# Nanobody loops against an L7/L12 domain

The starting design is a nanobody that lays its three binding loops, the CDRs, across a largely helical surface. Its target is a ribosomal protein L7/L12 C-terminal domain-containing protein from Peptostreptococcus russellii. All structures and binding effects here are computed predictions, with no experimental measurement behind them.

Target sequence: MNYFYLLVLIAIYFCFSHDSKKVKEELKNTRKELDELARSTGNPEKSPYYIEPEVKKNLVALISSGEKVRAVKILKNMKKLDLVEAKMIADSLEENQSGENF

Starting nanobody: QVQLQESGGGLVQPGGSLRLSCTASESISGAVIMGWYRQISGKERELVARINSDGTKTDYSDSVKGRFTITRDNTKNTVYLQMNSLKRGDTAVYYCNALLVRGDYMPNIWGQGTQVTVSS

This is the structural model for those sequences.
């Protein structure tokens, strides 16, 4: 008897989980389109991936101190990105810091 | 708001030693980078030494390598700078700095500075 209601709840959960993934993917695609638009119009500071110079300096310092995982987490939360997007930004910051100290 | 208080500055002869301390008003176990900067008269503030949250990684300016040592005691909320073999060129105001992480932002907190003078 109760197993039927449990199966229905599980099915509802899977439907909600699937819809959430779709929305997150659409948001990611929209961010990519906004980034491309910002760059093509000469307004890179309007990109969802733009990092203000002061914040960028602090993130670079954090990455070079050996705390890259924490920098990825901060980027993810600060810019409301998915993990892959945040990691890509952190990787870019790490690559571009040659000759830069803390 | 976290506040940093430096101590240990003063007058010392060339070749002498000083130990600077910087104590935070709150726990700094989550402070990701702490360090020392200095301002030599007529110059911009420059990095001297920095240390990460667990003390496993340090970075020194070339002008102080081998002479200065940064250490950190998170149980006392304190960072230290041991300055040995001091030279007249080390004369400056020394500032403590902490980079914190507060949710979505990373404030830099600065101390008021302590004067170190190397003179005979």
């Amino acid at each position: 008897m109760n197993y039927f209601y449990l199966l229905v709840l599980i099915a509802i959960y899977f439907c909600f989980s699937h819809d959430s993934k779709k929305v997150k993917e659409e948001l990611k695609n929209t961010r990519k389109e906004l980034d491309e638009l910002a760059r093509s119009t000469g307004n890179p500071e309007k990109s969802p991936y733009y990092i203000e110079p002061e914040v960028k300096k602090n993130l670079v310092a954090l990455i070079s101190s050996g705390e890259k995982v924490r920098a990825v987490k901060i980027l993810k939360n600060m810019k409301k990105l998915d993990l892959v997007e945040a990691k890509m930004i952190a990787d870019s910051l790490e690559e571009n810091q040659s000759g830069e100290n803390f | 708001q976290v506040q940093l208080q430096e101590s240990g500055g003063g007058l010392v002869q060339p070749g002498g030693s000083l130990r600077l301390s910087c104590t935070a008003s709150e726990s700094i176990s989550g402070a990701v980078i702490m360090g020392w900067y200095r301002q030599i008269s007529g110059k911009e503030r420059e990095l001297v030494a920095r240390i990460n949250s667990d003390g496993t990684k340090t970075d020194y300016s070339d002008s102080v390598k081998g002479r200065f040592t940064i250490t950190r005691d998170n149980t006392k909320n304190t960072v230290y700078l041991q300055m040995n073999s001091l030279k007249r060129g080390d004369t400056a105001v020394y500032y403590c700095n902490a980079l914190l992480v507060r949710g979505d932002y990373m404030p830099n907190i600065w101390g008021q500075g302590t004067q170190v003078t190397v003179s005979s």

Numbering is sequential along each chain, rather than by an antibody scheme. Mutations always belong to the binder, and the residues they touch belong to the target.

In CDR1, V32 rests on the target's L62 and R70, and I33 lies alongside. CDR2 hydrogen bonds to the target's S64, S65, E67 and F102. CDR3 covers the target's N58, L59, I74 and M78. Each trial is compared with the current lead, initially this design.

## The loops around target N58 and S65

Trial 1 combines I33R, N52S and L99S. I33 touches A61, S65 and F102, N52 hydrogen bonds to the S65 backbone, and L99 rests on N58. Predicted affinity following these mutations turns out far lower. No reliable pose emerges, perhaps because two hydrophobic side chains become polar at once.

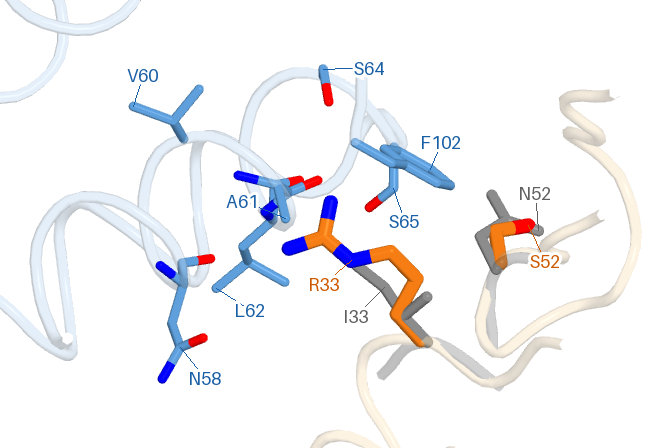
I33R and N52S laid onto the earlier pose near target A61, S65 and F102, with old side chains gray, new ones orange and target residues blue. Throughout, dashed lines are the polar contacts of just the one model drawn; only those that persist from model to model count as bonds in the text.

Trial 2 makes L99N alone, replacing the leucine against N58. The mutation severely compromises predicted affinity, and the binder's placement becomes uncertain. Asparagine is close to leucine in size, so this position probably needs hydrophobic character, even beside a polar partner.

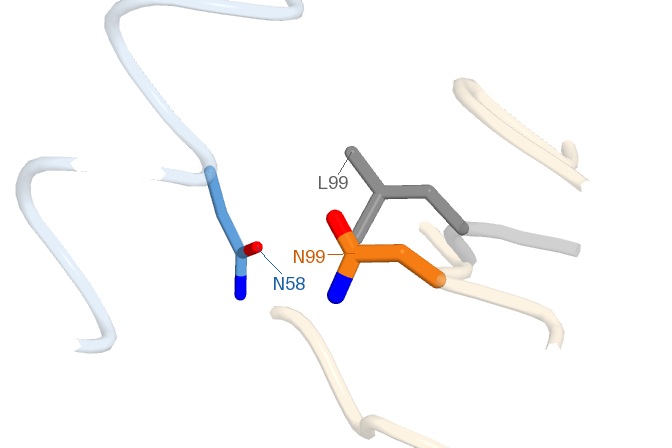
L99N beside target N58.

Trial 3 evaluates R50S, D104G and M106W. R50 touches F102 and bonds to its backbone, while D104 meets N77 and M78. M106 lies against N58, L59 and I74, its backbone bonding to N58. The result is predicted to be a far looser binder than the current lead, with no dependable pose. Tryptophan may be too bulky for methionine's place, though its effect is not isolated.

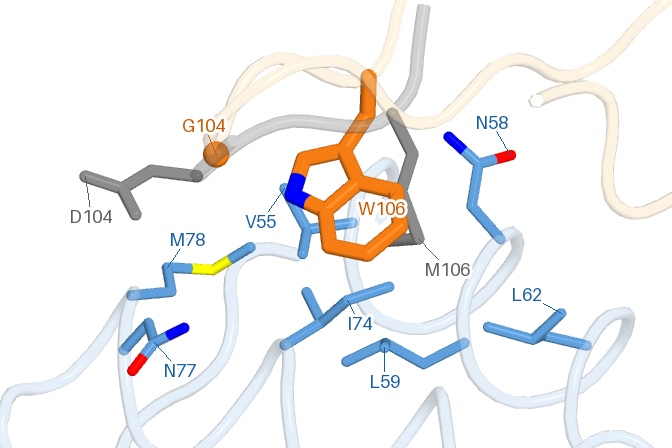
M106W and D104G laid onto the earlier pose near target N58, L59, I74 and M78.

Trial 4 brings R50Q, K57Q and V101F. R50 holds F102, K57 touches S65 and bonds to the S64 backbone, and V101 sits against R70 and I74. Swapped into the current lead, the changes greatly impair predicted binding. The complex cannot be placed with confidence; crowding by the new ring is one possible cause.

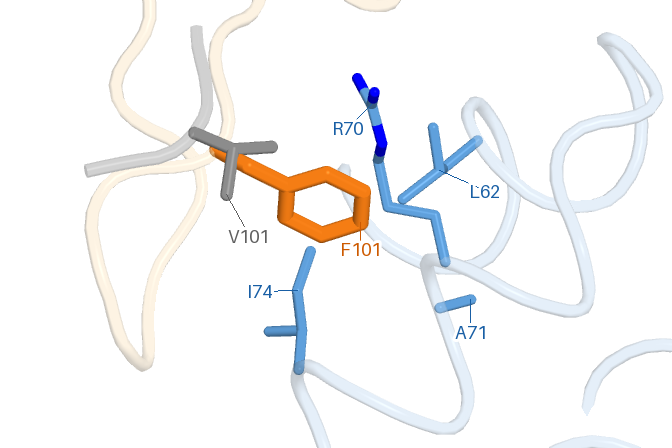
V101F laid onto the earlier pose near target L62, R70 and I74.

Trial 5 introduces T58S, D59I and L99I. The binder's T58 has no lasting contact, D59 touches F102, and L99 meets N58. Were the binder to take these on, the expected result would be improved binding, so this becomes the current lead. S58 stays free, I59 rests on S65, and I99 keeps N58.

The pose also shifts. I33 leaves its former partners for L62, while R50 gains A61 and a hydrogen bond to S64. N52 now bonds to E67, S53 to R70, and K57 to the G66 backbone. The gain may reflect this reseating, and no single mutation can claim it.

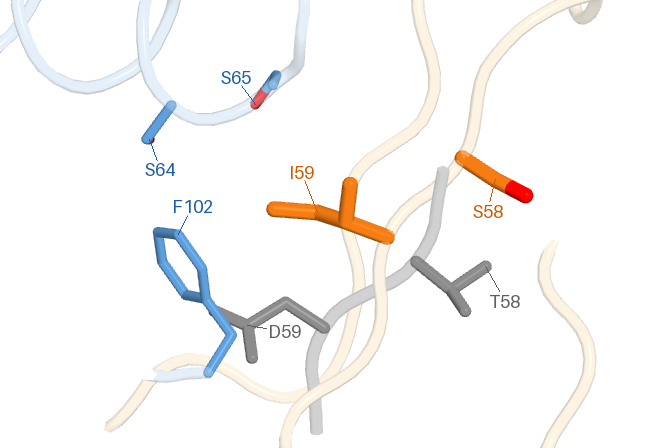
D59I and T58S near target S64, S65 and F102.

## CDR2 and CDR3 along the target's S64 to M78 stretch

Trial 6 makes N52K, I59T and V101W. N52 bonds to E67, I59 touches S65, and V101 meets I74. Modelled affinity following these mutations turns out much lower, and no trustworthy pose remains. Lysine could in principle pair with glutamate, but any benefit is hidden. As in trial 4, a large ring at binder position 101 may fit poorly.

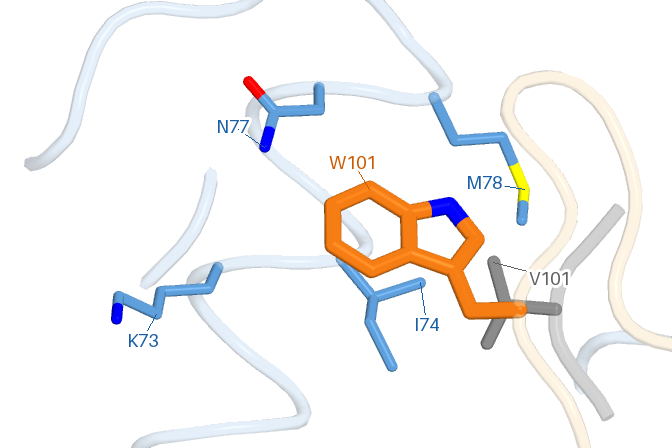
V101W near target K73, I74, N77 and M78.

Trial 7 tests S53T, I59V and N108M. S53 hydrogen bonds to R70, I59 rests on S65, and N108 hydrogen bonds to N58. The mutations compromise predicted affinity. T53 only grazes E67 and R70, V59 meets F102 instead, and M108 touches N58 without bonding. Elsewhere, I99 gains L62 and M106 loses V55. The new nonpolar contacts apparently fail to repay the lost hydrogen bonds.

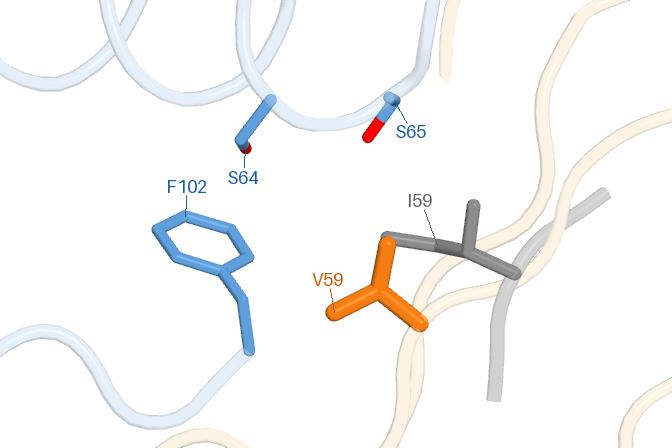
I59V near target S64, S65 and F102.

Trial 8 evaluates K57L, D104T and N108A. K57 bonds to the G66 backbone, D104 brushes V55 and M78, and N108 bonds to N58. The resulting binder is predicted to be looser than the current lead. L57 still touches G66, T104 remains peripheral, and A108 has no stable partner. Neither leucine nor alanine has a side chain that can hydrogen bond, which plausibly explains the loss.

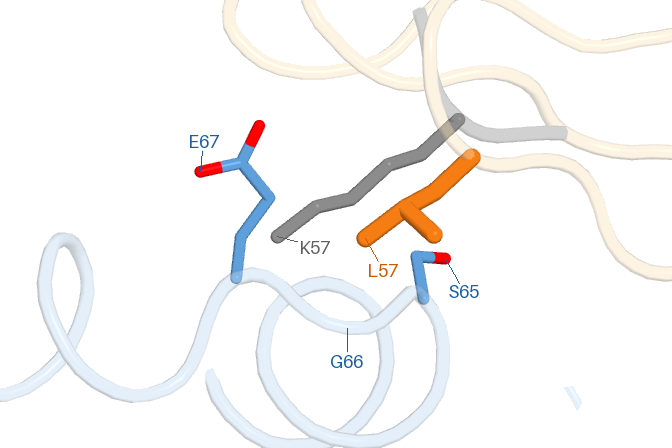
K57L near target S65, G66 and E67.

Trial 9 is R50N, at an arginine that touches A61 and F102 and bonds to S64. Swapped into the current lead, the change leaves predicted binding about the same, and it is not kept. N50 merely skims A61, suggesting that the arginine's contacts contribute little net benefit in this pose.

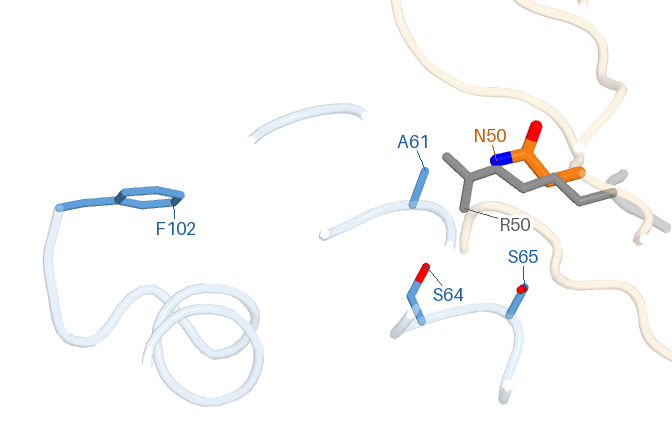
R50N near target A61, S64, S65 and F102.

Trial 10 combines R50F, N52D and G103T. R50 meets A61, S64 and F102, N52 bonds to E67, and G103 lightly touches M78. Were the binder to take these on, the predicted result would be a large loss of binding. The pose is unresolved. Aspartate at binder position 52 would face a like charge in E67, making repulsion a reasonable suspect.

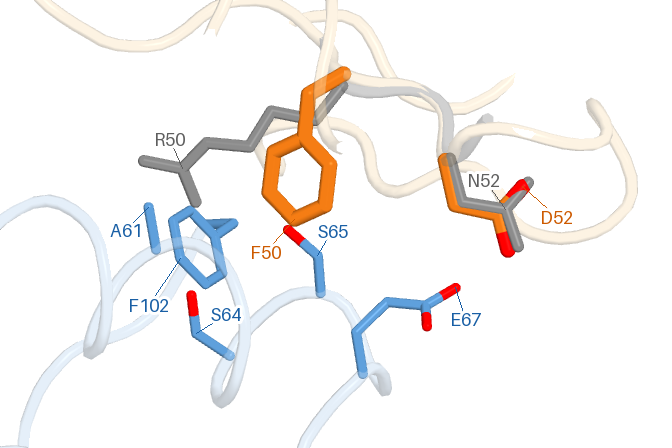
R50F and N52D laid onto the earlier pose near target A61, S64, E67 and F102.

## The target's L62 patch and the interface rim

Trial 11 makes V32A, I33N and D104Y. V32 and I33 both cover L62, V32 also meets R70, and D104 brushes V55 and M78. Computed affinity following these mutations turns out far lower, without a credible pose. Shrinking one hydrophobic residue and making its neighbour polar probably leaves L62 poorly covered.

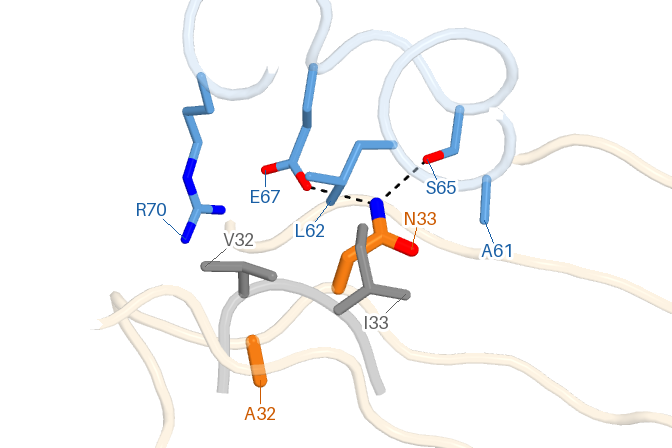
I33N and V32A near target A61, L62 and R70.

Trial 12 introduces K57N, G103Y and Y105S. K57 bonds to the G66 backbone, while G103 and Y105 only graze M78. The mutations boost predicted affinity, and all three enter the current lead. N57 bonds to the S65 backbone, Y103 reaches K80 with a new hydrogen bond, and S105 skims V55 and M78. R50 loses its S64 bond and M106 its contact with M78. The reach to K80 is an attractive explanation, though it is not tested alone.

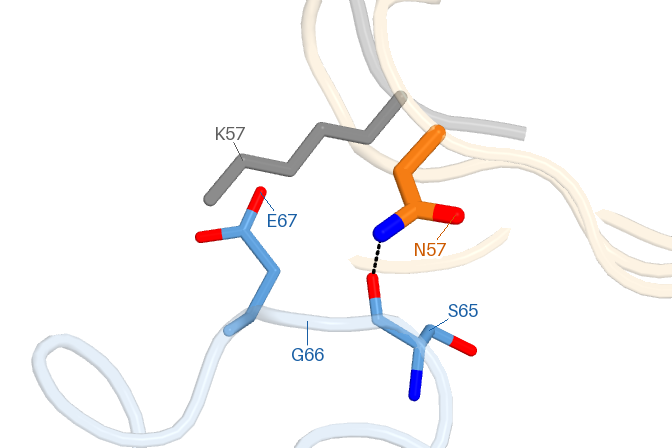
K57N near target S65, G66 and E67.

Trial 13 evaluates R50N, N57R and D104V. R50 touches A61, N57 bonds to the S65 backbone, and D104 brushes M78. The resulting binder is expected to be looser than the current lead. N50 has no consistent contact, R57 bonds to the G66 backbone, V104 stays marginal, and M106 regains M78. Since R50N was neutral in an earlier lead, suspicion falls on the other two mutations.

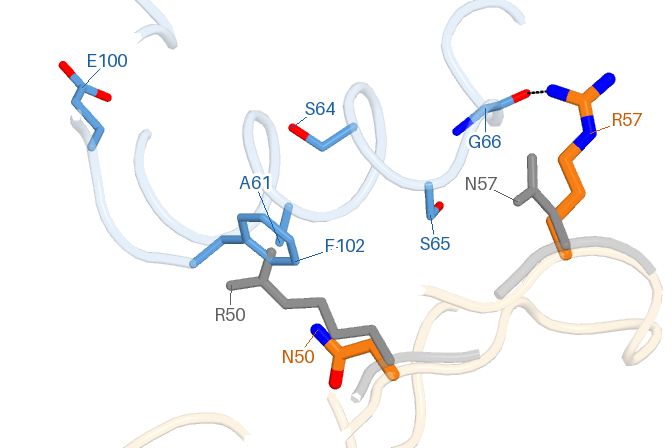
N57R and R50N near target A61, S65 and G66.

Trial 14 brings I33R, N57G and M106R. I33 covers L62, N57 bonds to S65, and M106 lies among V55, N58, L59 and I74. Swapped into the current lead, the changes badly impair modelled binding, leaving no convincing placement. Burying charged arginines against hydrophobic patches is likely to be costly.

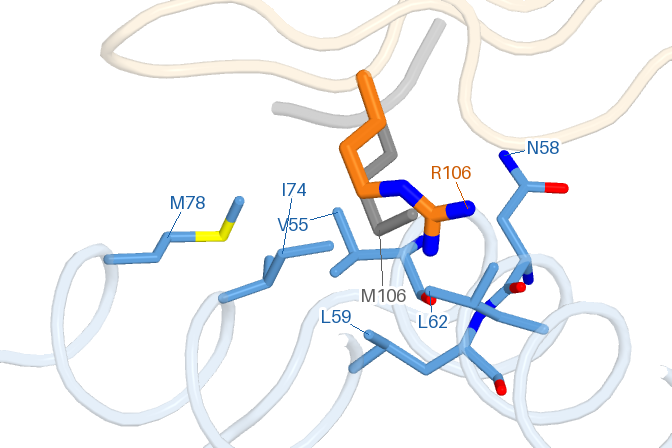
M106R laid onto the earlier pose near target V55, N58, L59 and I74.

Trial 15 is I33L, at the isoleucine covering L62. Were the binder to take it on, the predicted result would be an improvement in binding, and it joins the current lead. L33 touches A61 as well as L62. Leucine branches farther from the backbone, which seems to spread the same hydrophobic bulk over more of this helix.

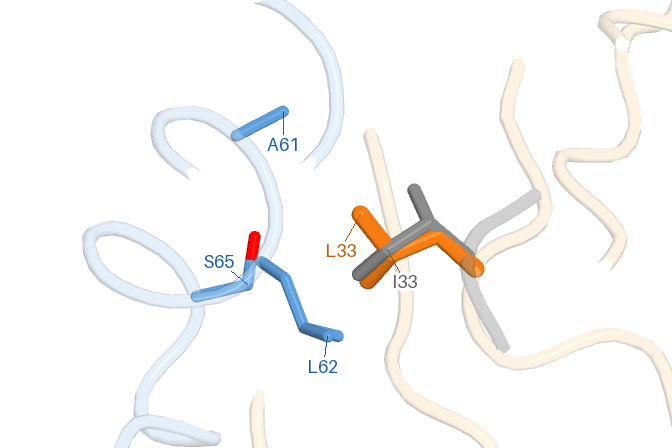
I33L near target A61, L62 and S65.

## CDR3 near target I74 and M78

Trial 16 makes D104V, at an aspartate with only glancing contact to M78. Predicted affinity following the mutation turns out far lower. V104 touches M78 just as lightly, so the contacts do not explain the drop. Aspartate may support the loop's shape or suit its exposure to water.

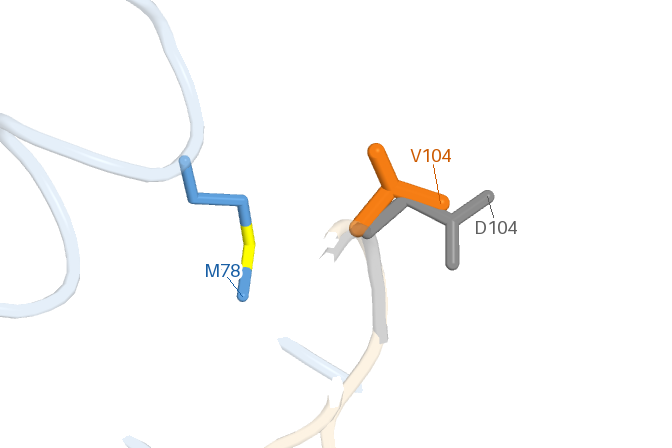
D104V beside target M78.

Trial 17 combines L33I, Y103A and M106F. L33 covers A61 and L62, Y103 bonds to K80, and M106 lies among V55, N58, L59 and I74. The mutations sharply compromise predicted affinity. I33 trades A61 for S65, A103 only grazes N77, and F106 keeps methionine's contacts while adding M78. Contacts also appear from V32 to E67, N57 to S65 and I59 to S64, and binder D54 moves away from the like charge of E67. However, the hydrogen bonds from binder positions 52, 53 and 103 disappear. That loss, along with undoing I33L, probably outweighs the added packing.

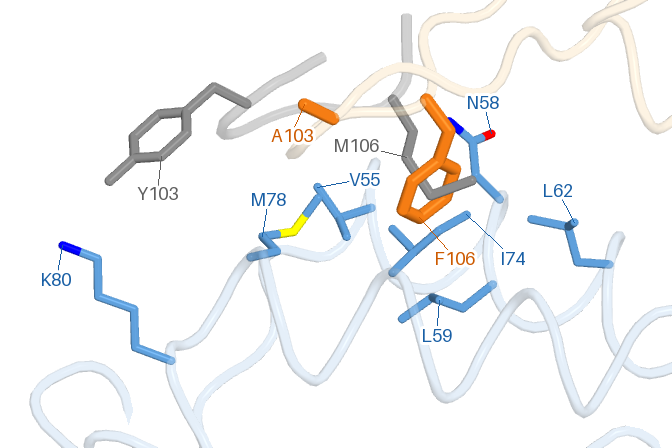
M106F and Y103A near target L59, I74, M78 and K80.

Trial 18 evaluates R50L, S53D and M106I. R50 now only skims the surface around S64 and F102, S53 bonds to R70, and M106 occupies its patch by L59 and I74. The result is predicted to be a far looser binder than the current lead, with no settled pose. Aspartate might pair with R70 but also adds negative charge near E67, and branched isoleucine may fit less well than flexible methionine.

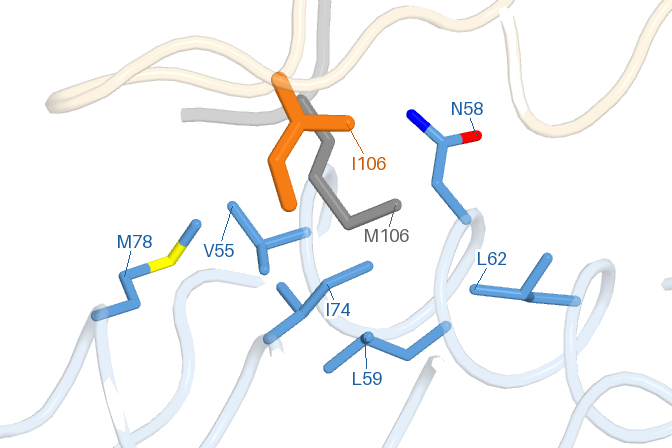
M106I laid onto the earlier pose near target V55, N58, L59 and I74.

## The interface as a whole

The best design is the lead from trial 15, carrying I33L, K57N, T58S, D59I, L99I, G103Y and Y105S. It is predicted to bind far better than the start, and its modelled interface is moderately confident.

Final nanobody: QVQLQESGGGLVQPGGSLRLSCTASESISGAVLMGWYRQISGKERELVARINSDGTNSIYSDSVKGRFTITRDNTKNTVYLQMNSLKRGDTAVYYCNAILVRYDSMPNIWGQGTQVTVSS

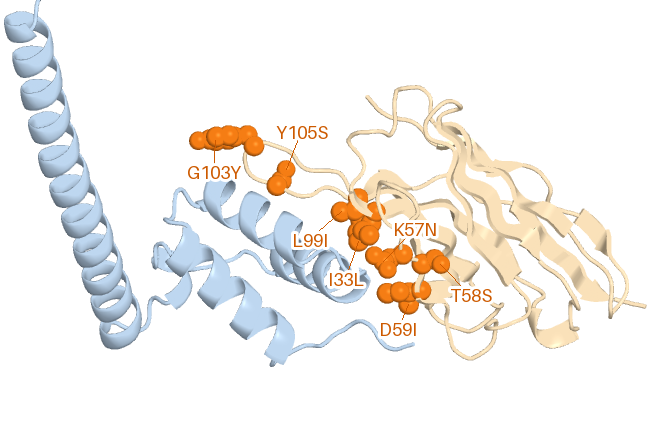
The whole final complex, with the target pale blue, the binder pale orange and side chains that differ from the start as orange spheres.

The predictions favor medium-sized hydrophobic side chains at the centre. The binder's V32 and L33 cover the target's L62, with leucine also reaching A61. I99 meets N58, V101 meets I74, and M106 spans V55, N58, L59 and I74. Framework residue L47 adds a contact with the target's F102.

Around this core, they favor neutral hydrogen-bonding side chains: binder N52 to target E67, S53 to R70, Y103 to K80 and N108 to N58. Binder position 50 tolerates asparagine in the one lead where it is tested alone, and binder D54 remains near the like charge of E67, an untested place to improve.

The clearest predicted penalties come from asparagine at binder position 99 and valine at 104, so an aspartate with little target contact can still be worth keeping. Evidence from combined mutations also argues, less firmly, against polar or charged residues at 33, large rings at 101, a charge at 52 and replacing methionine at 106.